# Tuning a minibinder against a glycolipid transfer protein domain

The target is a glycolipid transfer protein domain-containing protein from the bony vertebrates (Euteleostomi), and the binder is a 68-residue miniprotein.

Target sequence: MSLLLDNQFAELPADKSVDTKTFLDNVSTLPPFFDCLGSKVFSIIKSDINGNITKIRAVYDQDPAKYVTLQDIVEAERETHKGQWPKVGATLALMWLKRGLRFIQVLLQSLADGDRDENNPNLIQVNITKAYEHALKKYHGWIVQKVFSAALIAAPYRSNFLKALSKGQEVKDEDCLANVRLFLVNYTPTVDAIYEMYSNLNAELDYTV

Starting binder sequence: MNYTLRLIFAFYQDTKDAAEAVKLIRRSGVSDEEIKEYLKALKKEDEDAYYEYRRLLKDNGFDIDFDQ

The two are predicted to dock like this:
């Protein structure tokens, strides 16, 4: 019934390890989300996310038995690439991918929390702005920030965005948001675990593009 | 392809605001050589976009050898 519910993420194990194959299969269903946001600027983000998924999968495919979890990949690249690490390989690809995943997570959580422009209740600029500022803005130079600011003008109405999440079907807002909350149950912990992993491994960089 | 140019041209596709797109390109500090490399790659991926952006740049005073 919904784009999100058809593509639920797997529950993490108790140790919060992220299985590489499971993660790649789950995350590969998300790029169409960016088609719901209207602006062609988001098609560039979609393309980058697809490229990063492809890079991580290529590394995984070289030795699936070695690269069982995402952490296995990142630690192996730390040893192999030494001075270039973490700005290299799948470590760099996942570094940017997790920011795109956080963008989605914050946007969806903001909608589910009822964040709304009270003067313009059928706009989602407040939700997209919150996600952008949380997940991406720090890593963007001023030109890129200006382009994203302009992209908000092309954002769909909230009603159209929710309809797109329901694959074009007319569903009540409350039913759509209930589906969003169900999707977030496993999605949010997965994104959190990847961010925690980067922090614990000192793999995070904050250079700008 | 140059990330900044990809985003500026996506903005241009959304808005058709040539003046603002050119302004952003100039303020970005992207070199003529980087623009040339971007267009060379673009021609292989999307020839219609290549001719559209080539015309935009020519009309706005960019002196780039688009043919090689």
């Amino acid at each position: 019934m919904s784009l999100l519910l058809d593509n639920q993420f797997a529950e993490l194990p108790a140790d919060k390890s992220v299985d590489t194959k499971t993660f790649l299969d789950n995350v590969s269903t998300l790029p169409p989300f960016f088609d719901c946001l209207g602006s062609k600027v988001f098609s560039i983000i979609k393309s980058d996310i697809n490229g990063n998924i492809t890079k991580i999968r290529a590394v995984y495919d070289q030795d699936p038995a070695k690269y069982v979890t995402l952490q296995d990949i990142v630690e192996a690249e730390r040893e192999t690439h030494k001075g270039q690490w973490p700005k290299v390989g799948a470590t760099l690809a996942l570094m940017w991918l997790k920011r795109g995943l956080r963008f989605i997570q914050v946007l969806l959580q903001s909608l589910a929390d009822g964040d709304r422009d009270e003067n313009n209740p059928n706009l989602i600029q407040v939700n997209i702005t919150k996600a952008y500022e949380h997940a991406l803005k720090k890593y963007h130079g001023w030109i890129v920030q200006k382009v994203f600011s302009a992209a908000l003008i092309a954002a769909p109405y909230r009603s159209n965005f929710l309809k797109a999440l329901s694959k074009g079907q007319e569903v009540k807002d409350e039913d759509c948001l209930a589906n969003v909350r169900l999707f977030l149950v496993n999605y949010t912990p997965t994104v959190d675990a990847i961010y925690e992993m980067y922090s614990n491994l000192n793999a995070e960089l904050d250079y700008t593009v | 392809m140059n990330y900044t140019l990809r985003l500026i041209f996506a903005f241009y596709q959304d808005t058709k605001d040539a003046a603002e797109a050119v302004k952003l390109i100039r303020r970005s500090g992207v070199s003529d050589e980087e623009i040339k490399e971007y267009l060379k790659a673009l021609k292989k991926e999307d020839e219609d976009a290549y001719y559209e952006y080539r015309r935009l740049l020519k009309d706005n005073g960019f002196d780039i050898d688009f043919d090689q």

The site is a hydrophobic patch with polar edges. Target residues Val41 and Ile44 form one side, and Trp142, Ile143, Val144, Val147 and Ala150 form the other. Around them lie the target's Ser39, Lys40, Asp48 and Lys146, along with Val209 at the end of its chain.

The binder lays its first helix across this patch, making contact through Tyr3, Arg6, Leu7, Ile8, Ala10, Phe11, Gln13 and Asp14. Its second helix adds Leu24 and Arg27.

Each trial changes the parent sequence, meaning the best design so far, and is judged against it. All structures and binding effects here are computed predictions, not laboratory measurements.

## Trial 1: A10Q

Put simply, A10Q is predicted to make this binder stick to the target less tightly. Ala10, on the first helix, rests against target Lys40, Val41 and Ile44. With glutamine there, the binder can no longer be placed reliably on the target. The likely reason is space: a spot that suits a methyl group may have no room for a longer, polar side chain. Alanine stays.

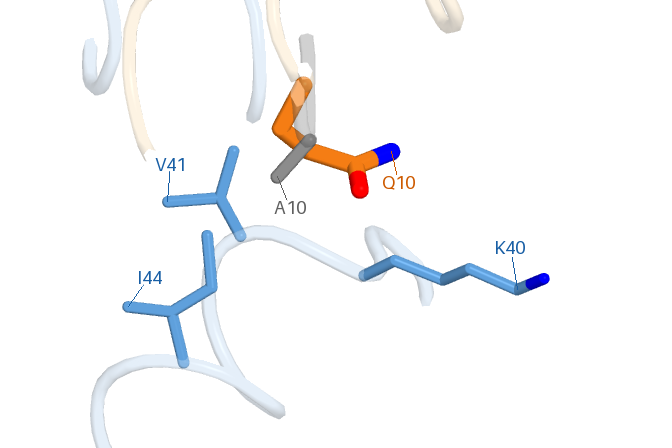
A10Q, with the old side chain in gray, the new one in orange, and target Lys40, Val41 and Ile44 in blue. Throughout, dashed lines are the polar contacts of just the one model drawn; some don't hold up in repeat predictions, and the text doesn't count them.

## Trial 2: R27E

What R27E produces is tighter predicted binding. Arg27, on the second helix, lies against target Trp142. Glutamate keeps that contact and adds a salt bridge to target Lys146, which probably explains the gain. Elsewhere, binder Ser28 now meets target Ile143, and binder Lys23 ends up near the like charge of target Lys146. R27E joins the parent sequence.

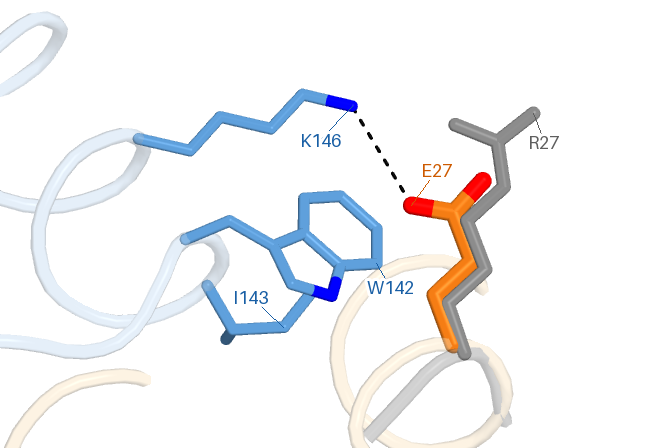
R27E beside target Trp142, Ile143 and Lys146.

## Trial 3: T4P+E20Y

The modelled interaction between the target and the T4P+E20Y variant benefits greatly. Binder Thr4 only grazes target Ile143 and Val144, whereas proline settles against Val144. Proline disrupts the middle of a helix but is often comfortable near its start, as here. On the second helix, position 20 hardly reaches target Lys146 as either glutamate or tyrosine.

Binder Tyr3 also gains a hydrogen bond to target Asp48, and binder Leu7 and Phe11 both reach target Val41. This suggests a better-seated first helix, though neither change can take the credit alone. Both are carried forward.

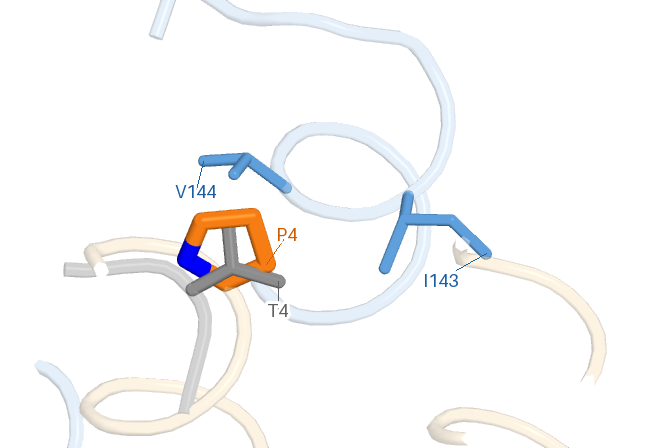
T4P with target Ile143 and Val144.

## Trial 4: P4H+R6Y

P4H+R6Y is expected to make the binder stick far less tightly. Tyrosine at position 6 keeps arginine's contact with target Ile44 but cannot replace its salt bridge to target Asp48. Histidine at position 4 leans on target Ile143 instead of Val144. Binder Asp14 gains a hydrogen bond to the backbone of target Val41, but binder Leu7 and Phe11 lose Val41, and binder Ile8 loses target Ile143. The missing salt bridge is a plausible cause, though either change could contribute. Neither is kept.

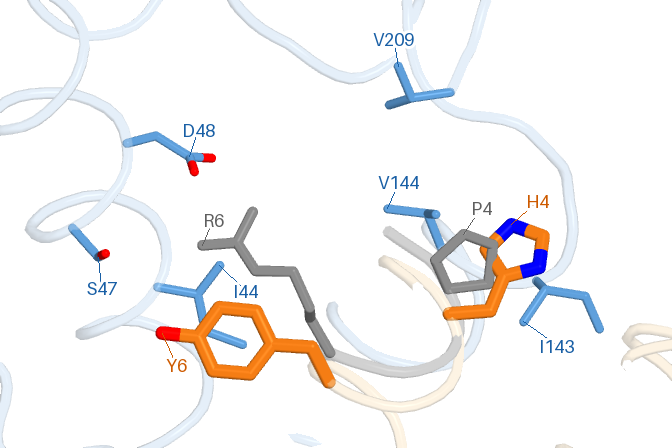
P4H+R6Y among target Ile44, Asp48, Ile143 and Val144.

## Trial 5: R6M+Q13G+D14S

What R6M+Q13G+D14S produces is much weaker computed binding. Methionine at position 6 still touches target Ile44, but the salt bridge to Asp48 is gone. Glycine at 13 gives up most of the contact with target Lys40 and is generally a poor helix former. Serine at 14 keeps the hydrogen bond to the backbone of target Lys40 and rests against that residue, but loses the bond to target Ser39. Some hydrophobic contacts with target Val41 and Ile44 also disappear. The helix seems to lose polar anchors at both ends, and the parent sequence stands.

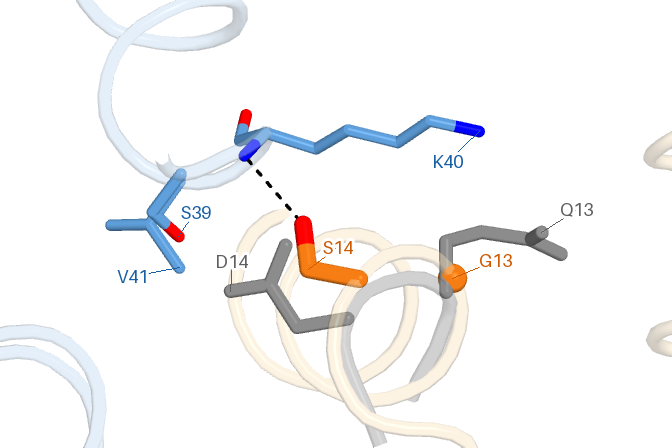
Q13G and D14S near target Ser39, Lys40 and Val41.

## Trial 6: P4A+Q13E

The predicted interaction between the target and the P4A+Q13E variant is essentially unaffected. Alanine at position 4 only brushes target Ile143 and Val144, and glutamate at 13 makes little contact with target Lys40 despite the opposite charge. Unless the two effects cancel, neither the binder's Pro4 nor its Gln13 is indispensable. With no clear gain, the parent sequence stays as it is.

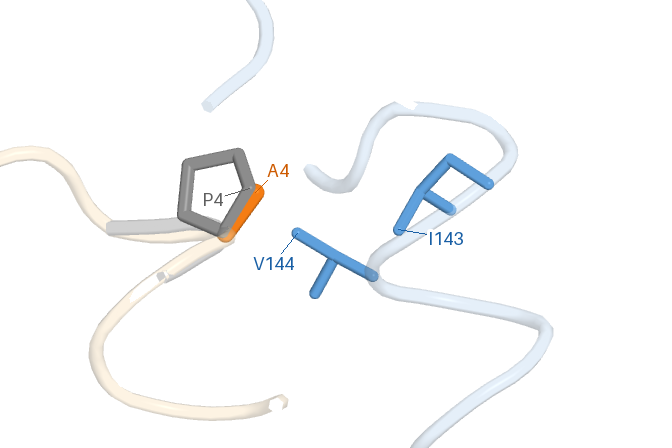
P4A next to target Ile143 and Val144.

## Trial 7: S28F

Put simply, S28F makes the modelled binder hold the target less tightly. Serine and phenylalanine at this second-helix position both touch target Ile143, so the ring finds no new partner, while binder Phe11 loses target Val41. The extra bulk may nudge the binder out of position. Serine is retained.

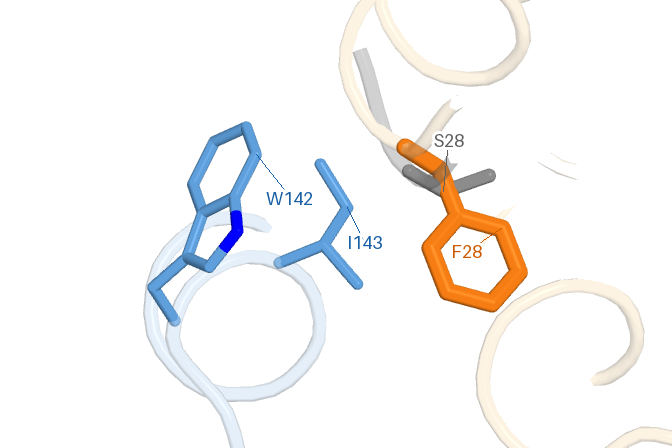
S28F alongside target Trp142 and Ile143.

## Trial 8: Y3M

The result of Y3M is weaker predicted binding. Binder Tyr3 does two jobs: it lies against target Ile44, Val144 and Val209, and it hydrogen bonds to target Asp48. Methionine preserves the hydrophobic contacts but has no hydroxyl for the hydrogen bond, and binder Phe11 again slips off target Val41. Hydrophobicity alone appears to be insufficient here, and the change is dropped.

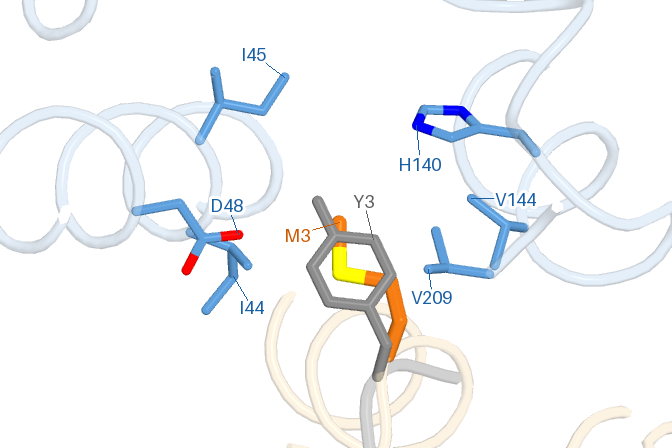
Y3M amid target Ile44, Asp48, Val144 and Val209.

## Trial 9: Y3I+E27R

The computed interaction between the target and the Y3I+E27R variant suffers badly. No dependable bound arrangement emerges, so the explanation has to come from what is removed. Isoleucine cannot make tyrosine's hydrogen bond to target Asp48, and arginine at 27 cannot form a salt bridge with target Lys146. Both losses fit earlier trials, and neither change is adopted.

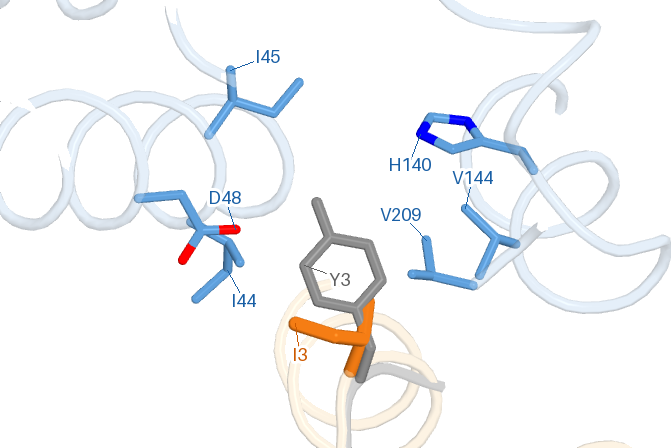
Y3I with target Ile44, Asp48, Val144 and Val209.

## Trial 10: R6F

R6F is predicted to make the binder stick much less tightly. Phenylalanine keeps the contact with target Ile44 but forfeits the salt bridge to Asp48. Further along the helix, binder Leu7 loses target Val41, and binder Phe11 loses target Val41 and Val147.

This trial isolates position 6, which trials 4 and 5 do not. Tyrosine, methionine and phenylalanine all reach target Ile44, so what they lack is most likely arginine's charge. Arg6 remains in the parent sequence.

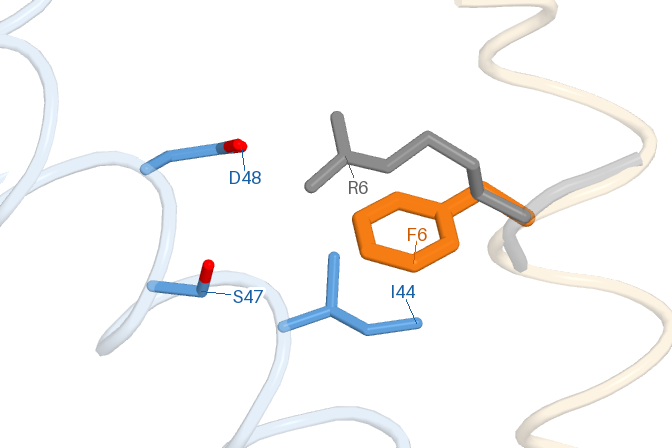
R6F near target Ile44, Ser47 and Asp48.

## Trial 11: D14Q+E27N

What D14Q+E27N produces is far weaker modelled binding. Both changes swap a carboxylate for a neutral amide. Glutamine at 14 still bonds to the backbone of target Lys40 but lets go of Ser39, much as serine does. Asparagine at 27 stays against target Trp142 without the salt bridge to Lys146. Binder Tyr3 also loses target Ile44, and binder Leu7 and Phe11 lose target Val41. The cost cannot be divided between the two changes, and both acids stay.

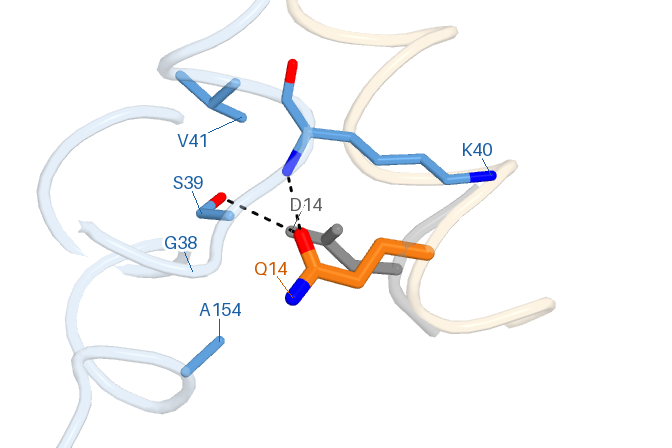
D14Q beside target Ser39, Lys40, Val41 and Ala154.

## Trial 12: Y3K+A10K

The interaction between the target and the Y3K+A10K variant is expected to suffer severely. The binder has no trustworthy placement, so there are no new contacts to read. Both lysines bring charge into largely hydrophobic surroundings, and the one at position 10 would also sit near target Lys40. As with glutamine in trial 1, crowding at position 10 may be part of the problem. The parent sequence is unchanged.

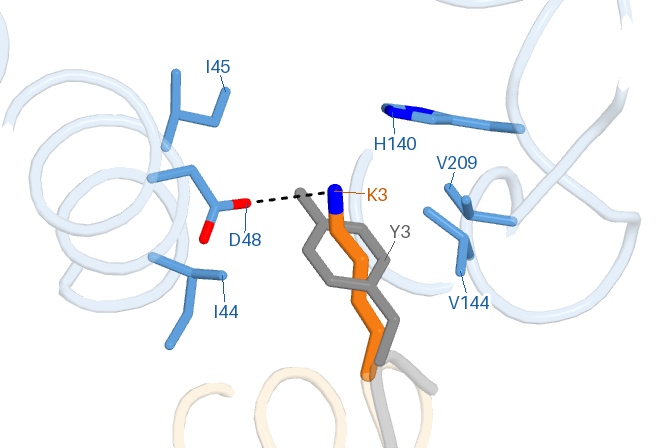
Y3K among target Ile44, Asp48, Val144 and Val209.

## Trial 13: Y3V+I8T

Put simply, Y3V+I8T greatly loosens the binder's predicted grip. Valine at position 3 reaches only target Val209, giving up Ile44, Val144 and the hydrogen bond to Asp48. Binder Ile8 rests on target Ile143, whereas the smaller, more polar threonine just skims Ile143 and Val147. Binder Phe11 also loses target Val41, Val147 and Ala151. These shorter side chains probably leave the patch poorly covered, and both are discarded.

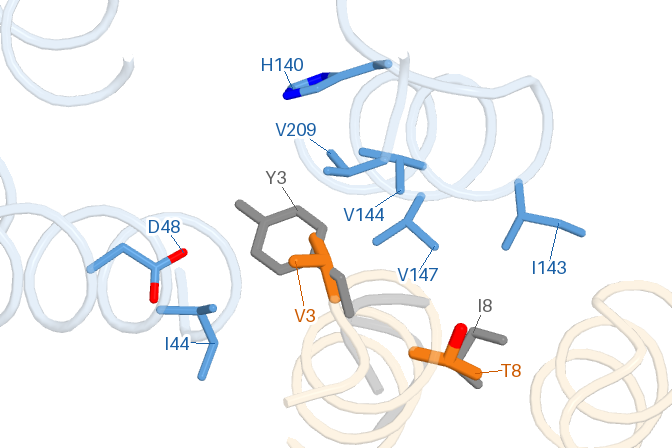
Y3V+I8T with target Ile44, Asp48, Ile143, Val147 and Val209.

## Trial 14: F11R+E27D+S28A

F11R+E27D+S28A yields much weaker computed binding. Binder Phe11 sits among target Val41, Val147, Ala150 and Ala151. Arginine keeps only Val147 and Ala150 and puts a charge on this nonpolar surface. Aspartate at 27 still touches target Trp142 but makes no salt bridge to Lys146, presumably because it is one carbon shorter than glutamate. Alanine at 28 preserves the contact with target Ile143, while binder Leu7 loses target Val41. The first two changes are the likelier culprits, and none is carried forward.

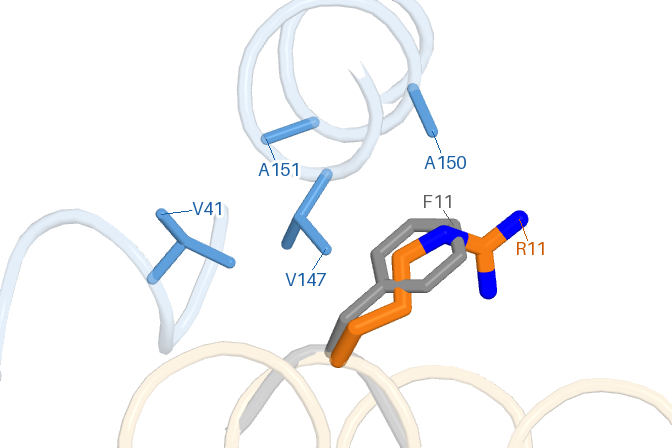
F11R amid target Val41, Val147, Ala150 and Ala151.

## Trial 15: Y3E+K23W

The modelled interaction between the target and the Y3E+K23W variant suffers heavily. Glutamate at position 3 puts a negative charge beside target Asp48, where tyrosine offers a hydrogen bond, and keeps only Val209 among its hydrophobic partners. Binder Pro4 loses target Val144, and binder Leu7 and Phe11 lose target Val41. Tryptophan at 23 removes the like charge near target Lys146 and touches Trp142, but any benefit seems to be swamped. Neither change is kept.

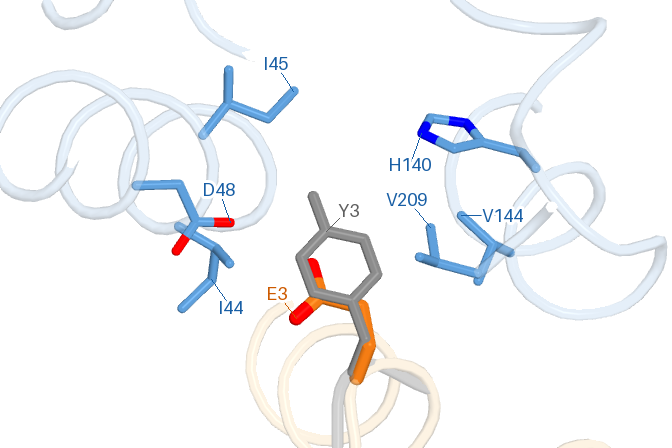
Y3E next to target Ile44, Asp48, Val144 and Val209.

## Trial 16: P4H+S28V

P4H+S28V is expected to make this binder stick far less tightly. Histidine at position 4 makes only glancing contact with target Val144 and Val209. Its neighbors fare poorly too: binder Tyr3 loses target Ile44 and Val144, and binder Leu7 loses target Val41. Valine at 28 touches target Ile143 just as serine does. Added bulk at either position could be responsible, in line with trials 4 and 7. The parent sequence stands.

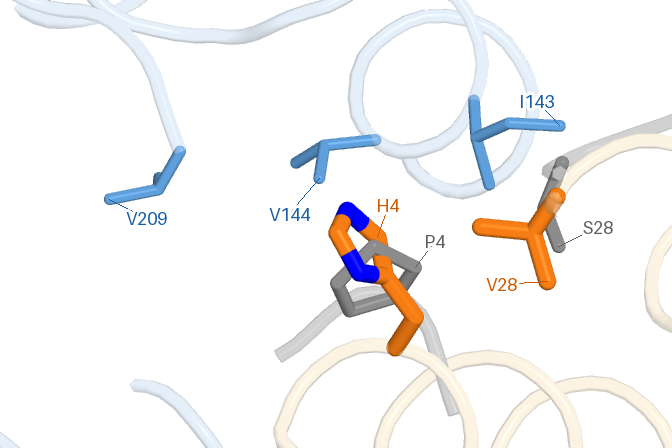
P4H+S28V near target Ile143, Val144 and Val209.

## Trial 17: F11L+Q13K+V22A

What F11L+Q13K+V22A produces is tighter predicted binding. Leucine at 11 meets the same target residues as phenylalanine (Val41, Val147, Ala150 and Ala151), so an aromatic ring is not required. Lysine at 13 lies against target Lys40 as glutamine does, despite the shared charge. Position 22, on the second helix, has no consistent target contact before or after. Binder Pro4 and Leu7 actually lose target Val144 and Val41, respectively, so the contacts do not explain the gain. All three changes enter the parent sequence.

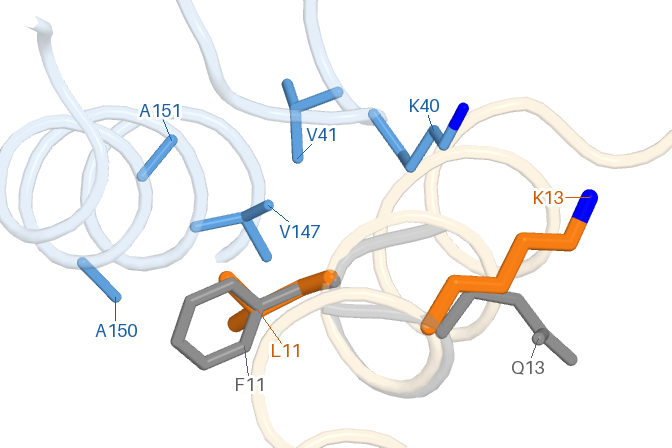
F11L and Q13K with target Lys40, Val41, Val147, Ala150 and Ala151.

## Trial 18: L7M+K23E

The computed interaction between the target and the L7M+K23E variant benefits. Binder Leu7 touches target Ile44, Val144 and Val147, and the longer, more flexible methionine keeps these while also reaching Val41. Glutamate at 23 makes no lasting target contact, but the change removes a positive charge from beside target Lys146. Binder Pro4 regains target Val144, while binder Ala10 loses target Lys40. Fuller packing and reduced repulsion may both help, and both changes are kept.

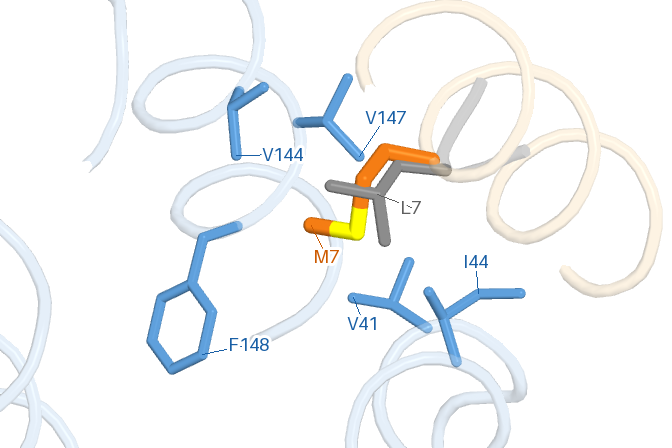
L7M among target Val41, Ile44, Val144, Val147 and Phe148.

## The final design

The best design is the one from trial 18, which carries T4P+L7M+F11L+Q13K+E20Y+V22A+K23E+R27E. It is predicted to bind far better than the starting sequence, and its interface is modelled with confidence.

Final binder sequence: MNYPLRMIFALYKDTKDAAYAAELIRESGVSDEEIKEYLKALKKEDEDAYYEYRRLLKDNGFDIDFDQ

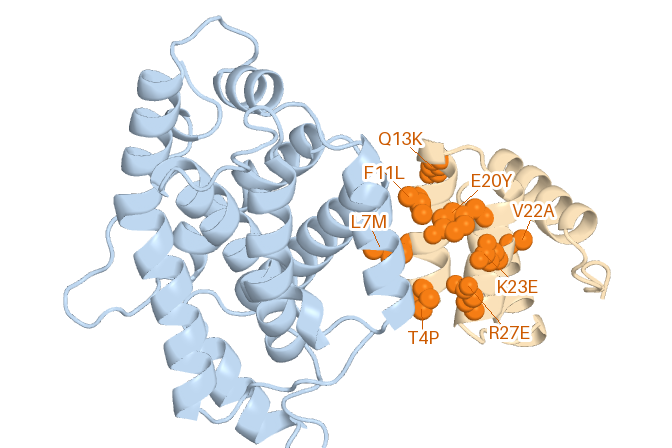
The whole final complex, with the target in pale blue, the binder in pale orange, and side chains that differ from the start as orange spheres.

## What this target wants from a binder

The predictions favor a helix with a hydrophobic center and a polar anchor at each end. In the center, binder Met7 and Leu11 span the patch from target Val41 to Val147, binder Ile8 covers target Ile143, and a small alanine fits at position 10. At one end, binder Tyr3 and Arg6 both engage target Asp48, through a hydrogen bond and a salt bridge, while also touching Ile44. At the other, binder Asp14 hydrogen bonds to target Ser39 and the backbone of Lys40.

On the second helix, the predictions favor glutamate at 27, which has both the charge and the reach to pair with target Lys146, and possibly the absence of a positive charge at 23. Compact residues appear to suit position 4 (proline or alanine) and position 28 (serine), while position 13 accepts several long polar side chains.

The changes to avoid, by the same predictions, are those that trade a polar anchor for a purely hydrophobic contact, add bulk at positions 4, 10 or 28, or put charge at positions 3, 10 or 11. Several of these are seen only alongside other changes, so the firmest single-position evidence is for the binder's Tyr3, Arg6, Ala10, Glu27 and Ser28.